Student: A lone tryptophan stands out among the strands and loops of this site on a gammaproteobacterial fimbrial assembly protein. Here is the target: MRTLFTTLLAFTFMDPVLAGVEVGGTRLIYDAGRRESSLPLKNPEKDVAYLIQSWLDQGEDETSSAIPFIVTPPLFRLDPGQENLLRVVNTGEVPQDRESLYWLNVKSIAATHDQPNQLQISVRTRIKMIYRPISLRASAAEAYRQLTVTRTGDRLTFTNPTPHFISFFDVYLDGQAQAEPAMVAPFGTFSLKVPPNSPGRVSWRAINDYGGRTEEVCR

And here is the starting design, a 63-residue minibinder: SVDSLVRELKVGNNKITVSVRLAKDGKGRLIADVTIIADDTVDLKKETEDHVKEVVEEFLALQ

Co-folded model of the target and the binder:
């Protein structure tokens, strides 16, 4: 019904959605040598409280099998100016010969969402959580250098011989930046389609544990 | 009508994915359920606000 849709549109769009809660990291490295890992949250707003939900999953919207971690607190109120910590605790077996990837979700809903004539907006932020076995701690920072690159016809293939996830900050072929951010799983591959017969110097930088970029590797 | 809208947006050297769908809250009211996925280095607060608004407005116009 056109009239109902027009009325809904006039009532339902309000001030833009804000990620008003500050999430204190762009990724979480779960160090297996610790009992837990933590992620700080801060509400920088002066007069808005948020309801916060947090949880882990193994990939977007997949039905979870047994995820060997818990996130606490899973639901709480974050008042103006308040800070809190999300804690992730290992509860089960995780492979010790390679890194494992999970996604930490932080969903925030403004506590004033009960306004009768406003569209309510919830915001869910997803960040990577990488479980790192103790034995792999020392090799993690330089693993990005160990990618190998091969070229076959119209494809450029990166091979990751390491037990670490490697996330690209950027990739260049003949000085041309590649558009897609990508991640190479432990012992996995990632391929790009490239023009045939490019003479092709390849370089890349990775994203480090702190969300920054590494030095460039050239091949 | 459209069940959801997904847009990939470039912010600086990074990429964000904004997904919007209609959902109902526990009281049965209609809400816009927004999901933001970003590269590890994106500041999600300031740089994403206008993009999210645009995607939500586009989604509502398709209803």
């Amino acid at each position: 019904m056109r009239t109902l849709f027009t009325t809904l549109l006039a009532f339902t769009f309000m001030d833009p959605v804000l990620a008003g809660v500050e999430v204190g990291g762009t990724r979480l490295i779960y160090d297996a040598g610790r009992r837990e890992s933590s992620l700080p949250l801060k509400n920088p707003e002066k007069d808005v409280a948020y309801l916060i939900q947090s949880w882990l999953d193994q990939g977007e919207d997949e039905t979870s099998s047994a995820i060997p971690f818990i996130v606490t607190p899973p639901l709480f109120r974050l008042d103006p100016g308040q800070e809190n910590l999300l804690r992730v605790v290992n509860t089960g077996e995780v492979p010790q010969d390679r890194e494992s990837l999970y996604w930490l979700n932080v969903k925030s809903i403004a506590a004033t969402h009960d306004q009768p004539n406003q569209l309510q907006i919830s915001v869910r932020t997803r960040i990577k959580m990488i479980y790192r076995p103790i034995s792999l701690r020392a090799s993690a920072a330089e693993a990005y250098r160990q990618l190998t690159v091969t070229r076959t016809g119209d494809r450029l293939t990166f091979t990751n011989p390491t037990p670490h996830f490697i996330s690209f900050f950027d990739v260049y072929l003949d000085g041309q930046a590649q558009a897609e951010p990508a991640m190479v799983a432990p012992f996995g591959t990632f391929s790009l389609k490239v023009p045939p017969n490019s003479p092709g110097r390849v370089s890349w930088r990775a994203i480090n544990d702190y969300g920054g970029r590494t030095e460039e590797v050239c091949r | 009508s459209v069940d959801s809208l997904v847009r990939e947006l470039k912010v600086g050297n990074n990429k964000i994915t904004v997904s919007v769908r209609l959902a109902k809250d526990g009281k049965g009211r209609l809400i816009a359920d927004v999901t933001i996925i970003a590269d590890d280095t994106v500041d999600l607060k300031k740089e994403t606000e206008d993009h999210v608004k645009e995607v939500v407005e586009e989604f509502l116009a398709l209803q």

How do they fit together?

Tutor: Every structure and outcome here is computed, not measured. The binder's third strand pairs with a target strand, making backbone hydrogen bonds to the target's Gln120, Ser122 and Arg124. The binder's helix lies against the target's Leu9, Phe13, Leu18 and Ala19, and its loops add salt bridges.

Student: Will the target be bound less tightly after I36L?

Tutor: No, equally tightly, by prediction. In the binder's third strand, Ile36 rests against the target's Val123 and bonds backbone to backbone with Arg124. Leucine, similarly hydrophobic, does both and adds a backbone bond to Arg126. The pose shifts, with contacts gained and lost elsewhere. A tied replacement is dropped, so the starting design remains the running best.

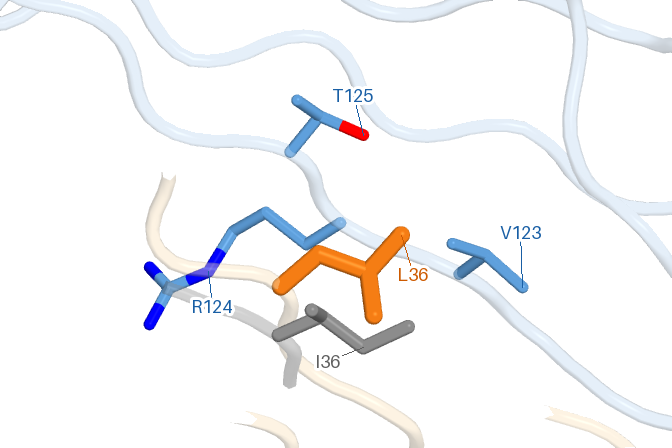
I36L, with the old side chain in gray, the new one in orange, and the target's Val123, Arg124 and Thr125 in blue. The close-ups each come from a single predicted structure, whose polar contacts are dashed; the discussion ignores those that don't recur across predictions.

Student: Would the I36V+Q63L variant outcompete the running best for the target?

Tutor: Plausibly not; they look evenly matched as modelled. The smaller valine loses touch with the target's Val123 but keeps the backbone bond to Arg124, which suggests the strand pairing tolerates a trimmed side chain. At the binder's tail, Gln63 only grazes the target's Phe5, and leucine finds no lasting partner.

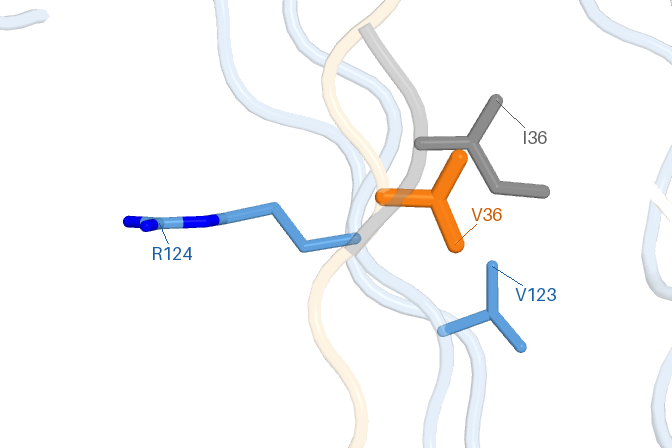
I36V beside the target's Val123 and Arg124.

Student: Does L44P turn this into a better or a worse binder?

Tutor: Neither; it is predicted to stay comparable. Leu44, in the binder's helix, leans on the target's Thr125, and proline gives that up. Proline often strains helices, and salt bridges disappear elsewhere too. New contacts may compensate, including those from the binder's Asp40 to the target's Lys128 and Ser167.

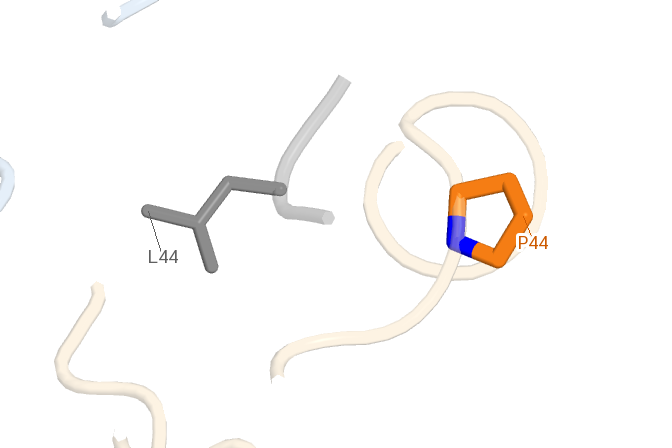
L44P, with the old binder laid onto the new pose and no target residue close enough to draw.

Student: Will the hold on the target be looser after E57Q?

Tutor: No, it is expected to be just as tight. The binder's helical Glu57 lies against the target's Phe13, whereas glutamine, similar in shape but neutral, makes no persistent contact. That touch on the aromatic ring appears dispensable.

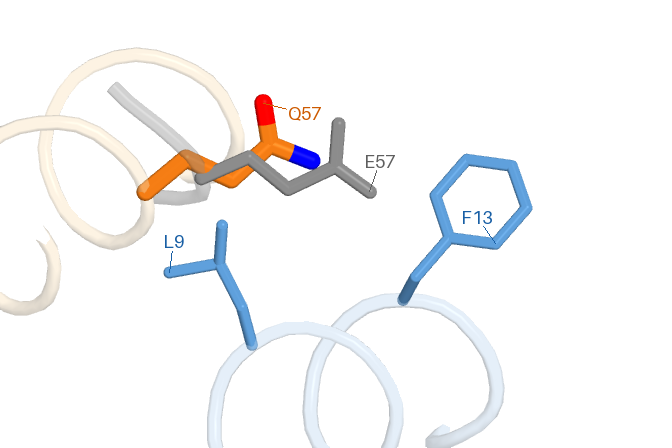
E57Q near the target's Leu9 and Phe13.

Student: Would K27H beat the running best to the target?

Tutor: Probably not; the predictions put them level. Lys27, in a binder loop, forms a salt bridge with the target's Asp114. Histidine is shorter and mostly uncharged, and loses it. Such bridges often contribute little when water can satisfy both charges, which may be the case here.

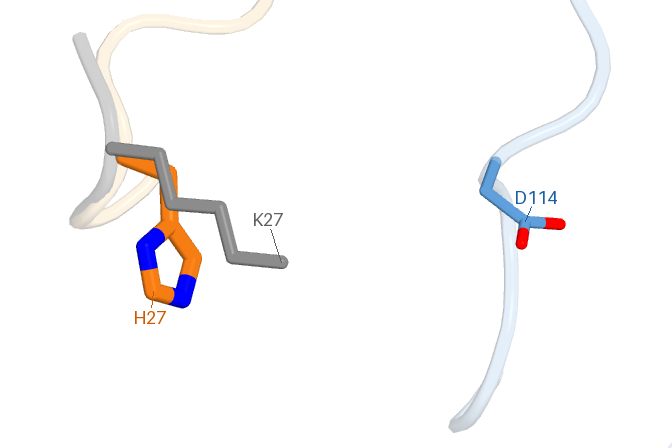
K27H with the target's Asp114.

Student: Can you assess whether E49R makes a better or a worse binder?

Tutor: A better binder, by prediction, and it becomes the running best. Glu49 in the binder's helix rests on the target's Leu18. Arginine instead lies against Ala19, donates a hydrogen bond to the backbone of Gly20 and forms a salt bridge with Glu45. Replacing a negative charge near that target glutamate plausibly helps.

The pose also moves. The binder's Val34 now meets the target's Val123, its Ile36 bonds to the backbone of Arg126, and its Asp40 reaches Lys128, while some other contacts lapse. The benefit may therefore extend beyond the arginine itself.

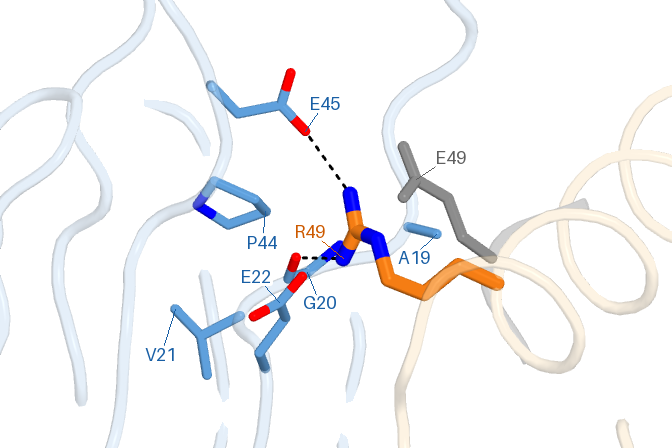
E49R, with the old binder laid onto the new pose, near the target's Ala19, Gly20 and Glu45.

Student: With that arginine carried forward, will the target be bound less tightly after R49I?

Tutor: No, about as tightly in the model. Isoleucine keeps the packing against the target's Ala19 but cannot make the hydrogen bond to Gly20 or the bridge to Glu45. So those polar contacts seem optional, and part of the earlier gain may come from removing glutamate. Arginine stays.

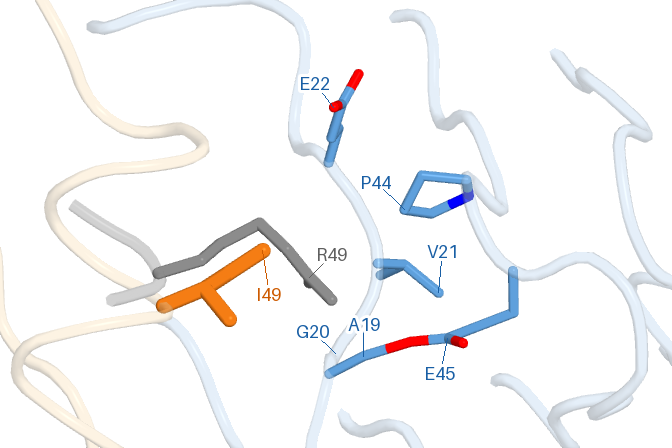
R49I beside the target's Ala19, Gly20 and Glu45.

Student: Would the D40E variant outcompete the running best?

Tutor: Plausibly not; their computed binding is much alike. The binder's loop residue Asp40 forms salt bridges with the target's Arg27 and Lys128, hydrogen bonds with Thr26 and Ser167, and touches Ile207. Glutamate carries the same charge on a longer arm and preserves nearly all of this.

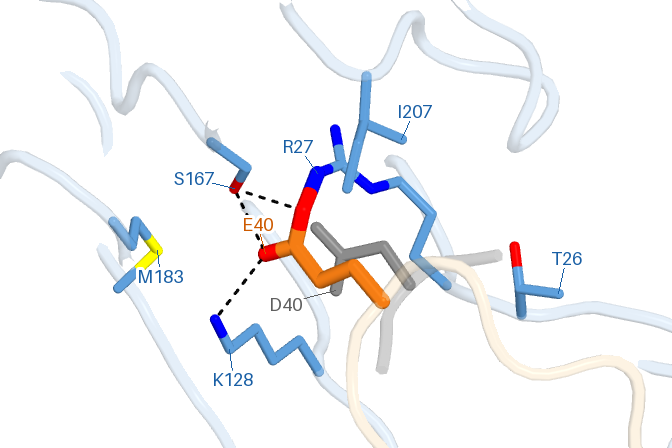
D40E among the target's Thr26, Arg27, Lys128, Ser167 and Ile207.

Student: Is the binder better or worse with R49K?

Tutor: Worse, the prediction says, so arginine is retained. Lysine still touches the target's Ala19 but, despite its positive charge, misses Gly20 and Glu45. Isoleucine misses them too without penalty, so that alone cannot be the reason. With lysine, the binder's Leu44 also leaves the target's Val23, and its Lys53 leaves Val17 and Ala19. This wider loss of helix packing is the likelier cause.

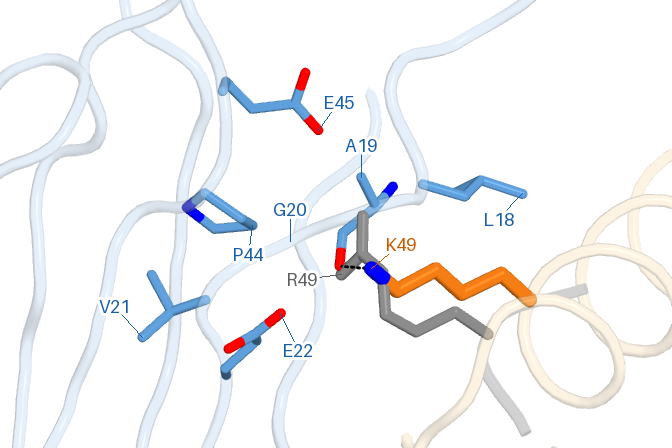
R49K near the target's Leu18, Ala19, Gly20 and Glu45.

Student: Will the target be held less tightly after R29N+A32E?

Tutor: Yes, less tightly, as modelled, and the pair is dropped. The binder's loop residue Arg29 only brushes the target's Gln120, and asparagine has no stable contact. Ala32, in the pairing strand, sits against the target's Leu119. Glutamate keeps the backbone bonds to Gln120 and Ser122 but lies against both Leu119 and Ile121, and the pose shifts. A charge beside those hydrophobic side chains could be costly, though this step cannot separate the two replacements.

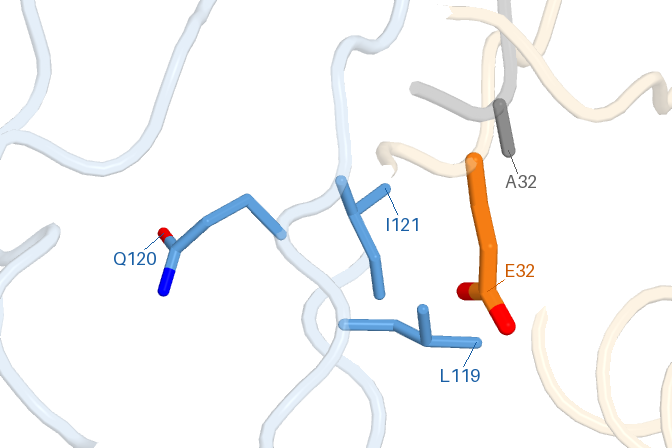
A32E with the target's Leu119, Gln120 and Ile121.

Student: Would T41A win a contest with the running best?

Tutor: Probably not; a draw is predicted. Thr41, in a binder loop, touches the target's Ile207, and alanine touches both Ile207 and Phe169. This nonpolar patch seems to have no need of threonine's hydroxyl.

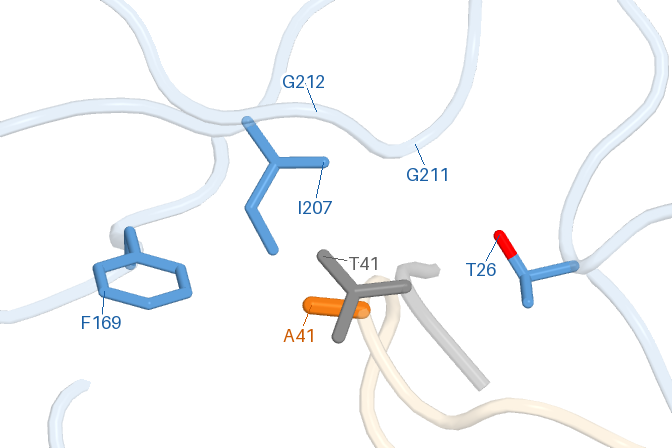
T41A near the target's Phe169, Ile207 and Gly211.

Student: How do you judge D40L, a better binder or a worse one?

Tutor: Neither; its expected binding stays comparable. Leucine gives up aspartate's salt bridges to the target's Arg27 and Lys128, along with its hydrogen bonds, and keeps only the packing against Ile207. The binder's Arg49 also picks up the target's Glu22. Perhaps the polar network does little more than repay the cost of taking those charges out of water.

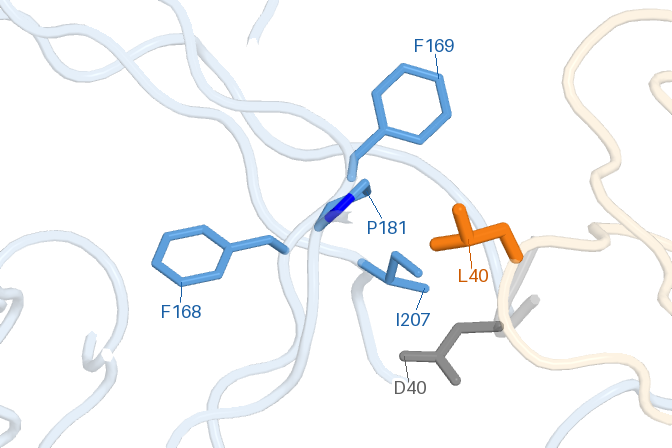
D40L, with the old binder laid onto the new pose, near the target's Phe168, Phe169, Pro181 and Ile207.

Student: Will the target be bound less tightly after D43A?

Tutor: Yes, predicted binding weakens, so aspartate stays. This binder loop position hardly meets the target, skimming Thr26 before and Val23 after. Nearby, however, the binder's Asp40 loses its packing against the target's Arg27, and its Thr41 comes away from Ile207. Asp43 may help shape the loop, as aspartates just ahead of a helix often do.

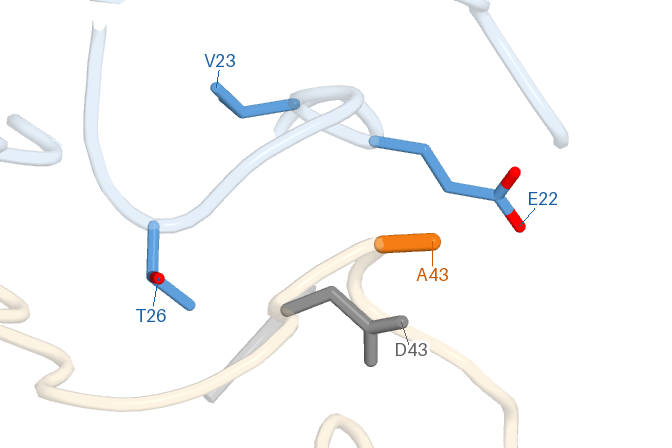
D43A with the target's Glu22, Val23 and Thr26.

Student: Would the K10R+A38K variant outcompete the running best for the target?

Tutor: Yes, by prediction it plausibly would, and both replacements are carried forward. In the binder's first strand, Lys10 has no regular partner, while arginine just reaches the target's Glu180 and Pro181. In the third strand, Ala38 grazes the target's Arg126, while the longer lysine settles against Thr125.

The binder's Asn13 and Asp43 also gain hydrogen bonds to the target backbone at Phe169 and Gly25 respectively, though contacts with Thr26 and Val23 are lost. Greater reach may help, but neither replacement can be credited alone.

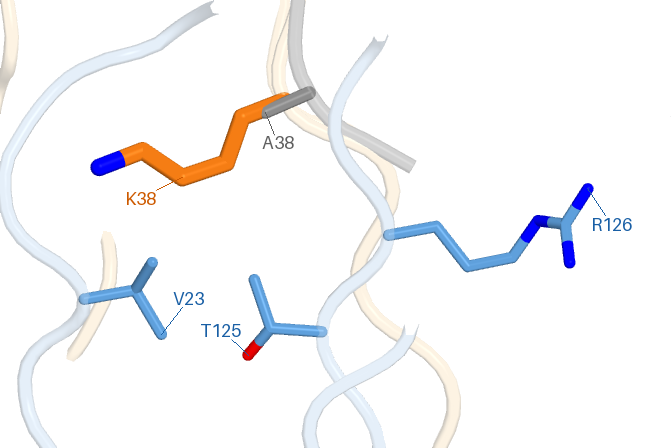
A38K beside the target's Val23, Thr125 and Arg126.

Student: Does S1M make that design a better or a worse binder?

Tutor: Neither; it is computed to be comparable. Ser1, at the binder's amino terminus, has no settled contact with the target, and the larger, hydrophobic methionine finds none either. Serine remains.

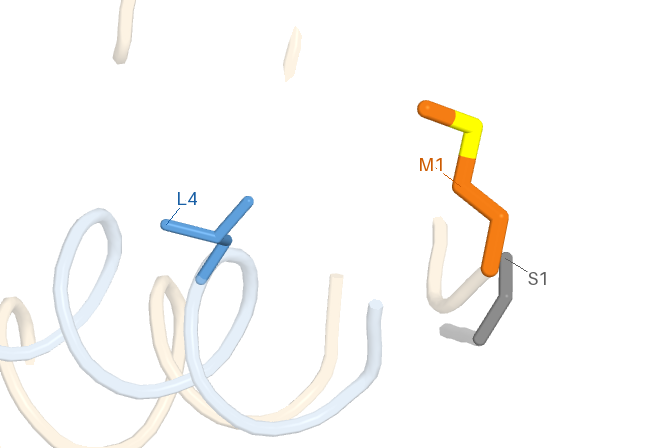
S1M with the target's Leu4.

Student: Will the target be bound less tightly after S1D?

Tutor: No, far more tightly, according to the prediction, and this becomes the running best. Aspartate has no lasting target contact, any more than serine or methionine does, so local contacts do not explain the result.

The pose does shift. The binder's Leu30 gains backbone hydrogen bonds with the target's Gln118 and Gln120, and its Asn13 meets Ile207. Some contacts go, including a bridge from the binder's Arg29 to the target's Asp114. Longer strand pairing may account for the gain, but how aspartate would bring it about is unclear.

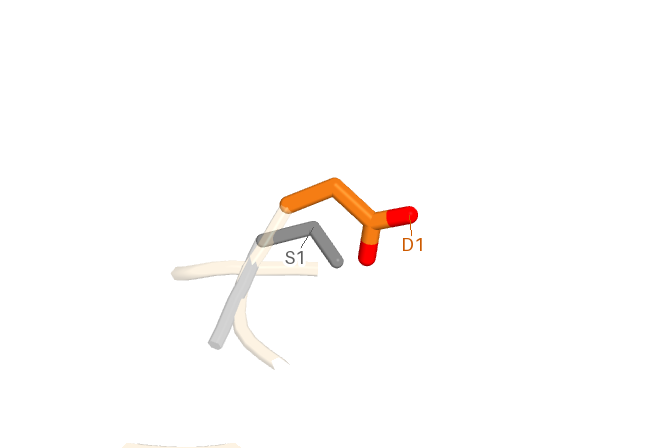
S1D, with the old binder laid onto the new pose and no target residue near enough to draw.

Student: Which design is best overall?

Tutor: The one carrying S1D+K10R+A38K+E49R. It is predicted to bind far better than the start, and its interface is modelled with confidence. Its sequence is: DVDSLVRELRVGNNKITVSVRLAKDGKGRLIADVTIIKDDTVDLKKETRDHVKEVVEEFLALQ

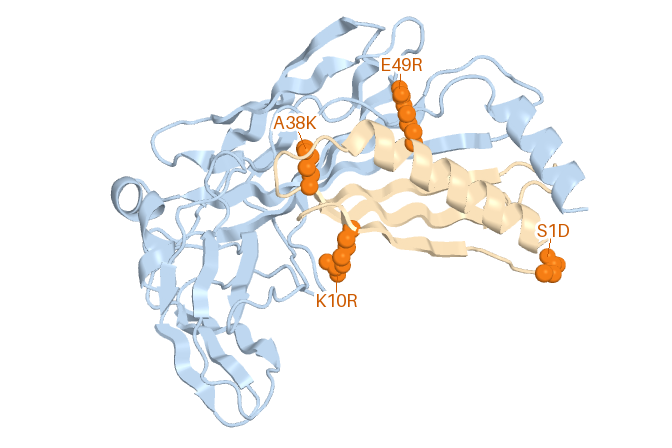
The whole final complex, with the target in pale blue, the binder in pale orange and the side chains that differ from the start as orange spheres.

Student: So what does this target want from a binder?

Tutor: The predictions favor a long strand pairing, with binder positions 30, 32, 34, 36 and 38 bonding to the target backbone from Gln118 to Arg126. Nonpolar side chains suit much of it: the binder's Leu30 covers the target's Leu119, Val34 and Ile36 cover Val123, and Ile37 meets that tryptophan, Trp103. Leucine or valine also serves at 36.

They also favor a helix resting on the target's Val17 and Ala19, with arginine or isoleucine at binder position 49 rather than glutamate or lysine. Around the edges, the binder's Arg10 pairs with the target's Glu180, and its Asp39 takes over from Asp40 in bridging to Arg27 and Lys128, although salt bridges often look expendable here. Arg10 and Lys38 are favored together, and aspartate at position 1 for reasons unknown.

Finally, the predictions argue against trimming the binder's Asp43 to alanine and, less certainly because it comes paired with R29N, against placing glutamate at position 32 beside the target's hydrophobic Leu119 and Ile121.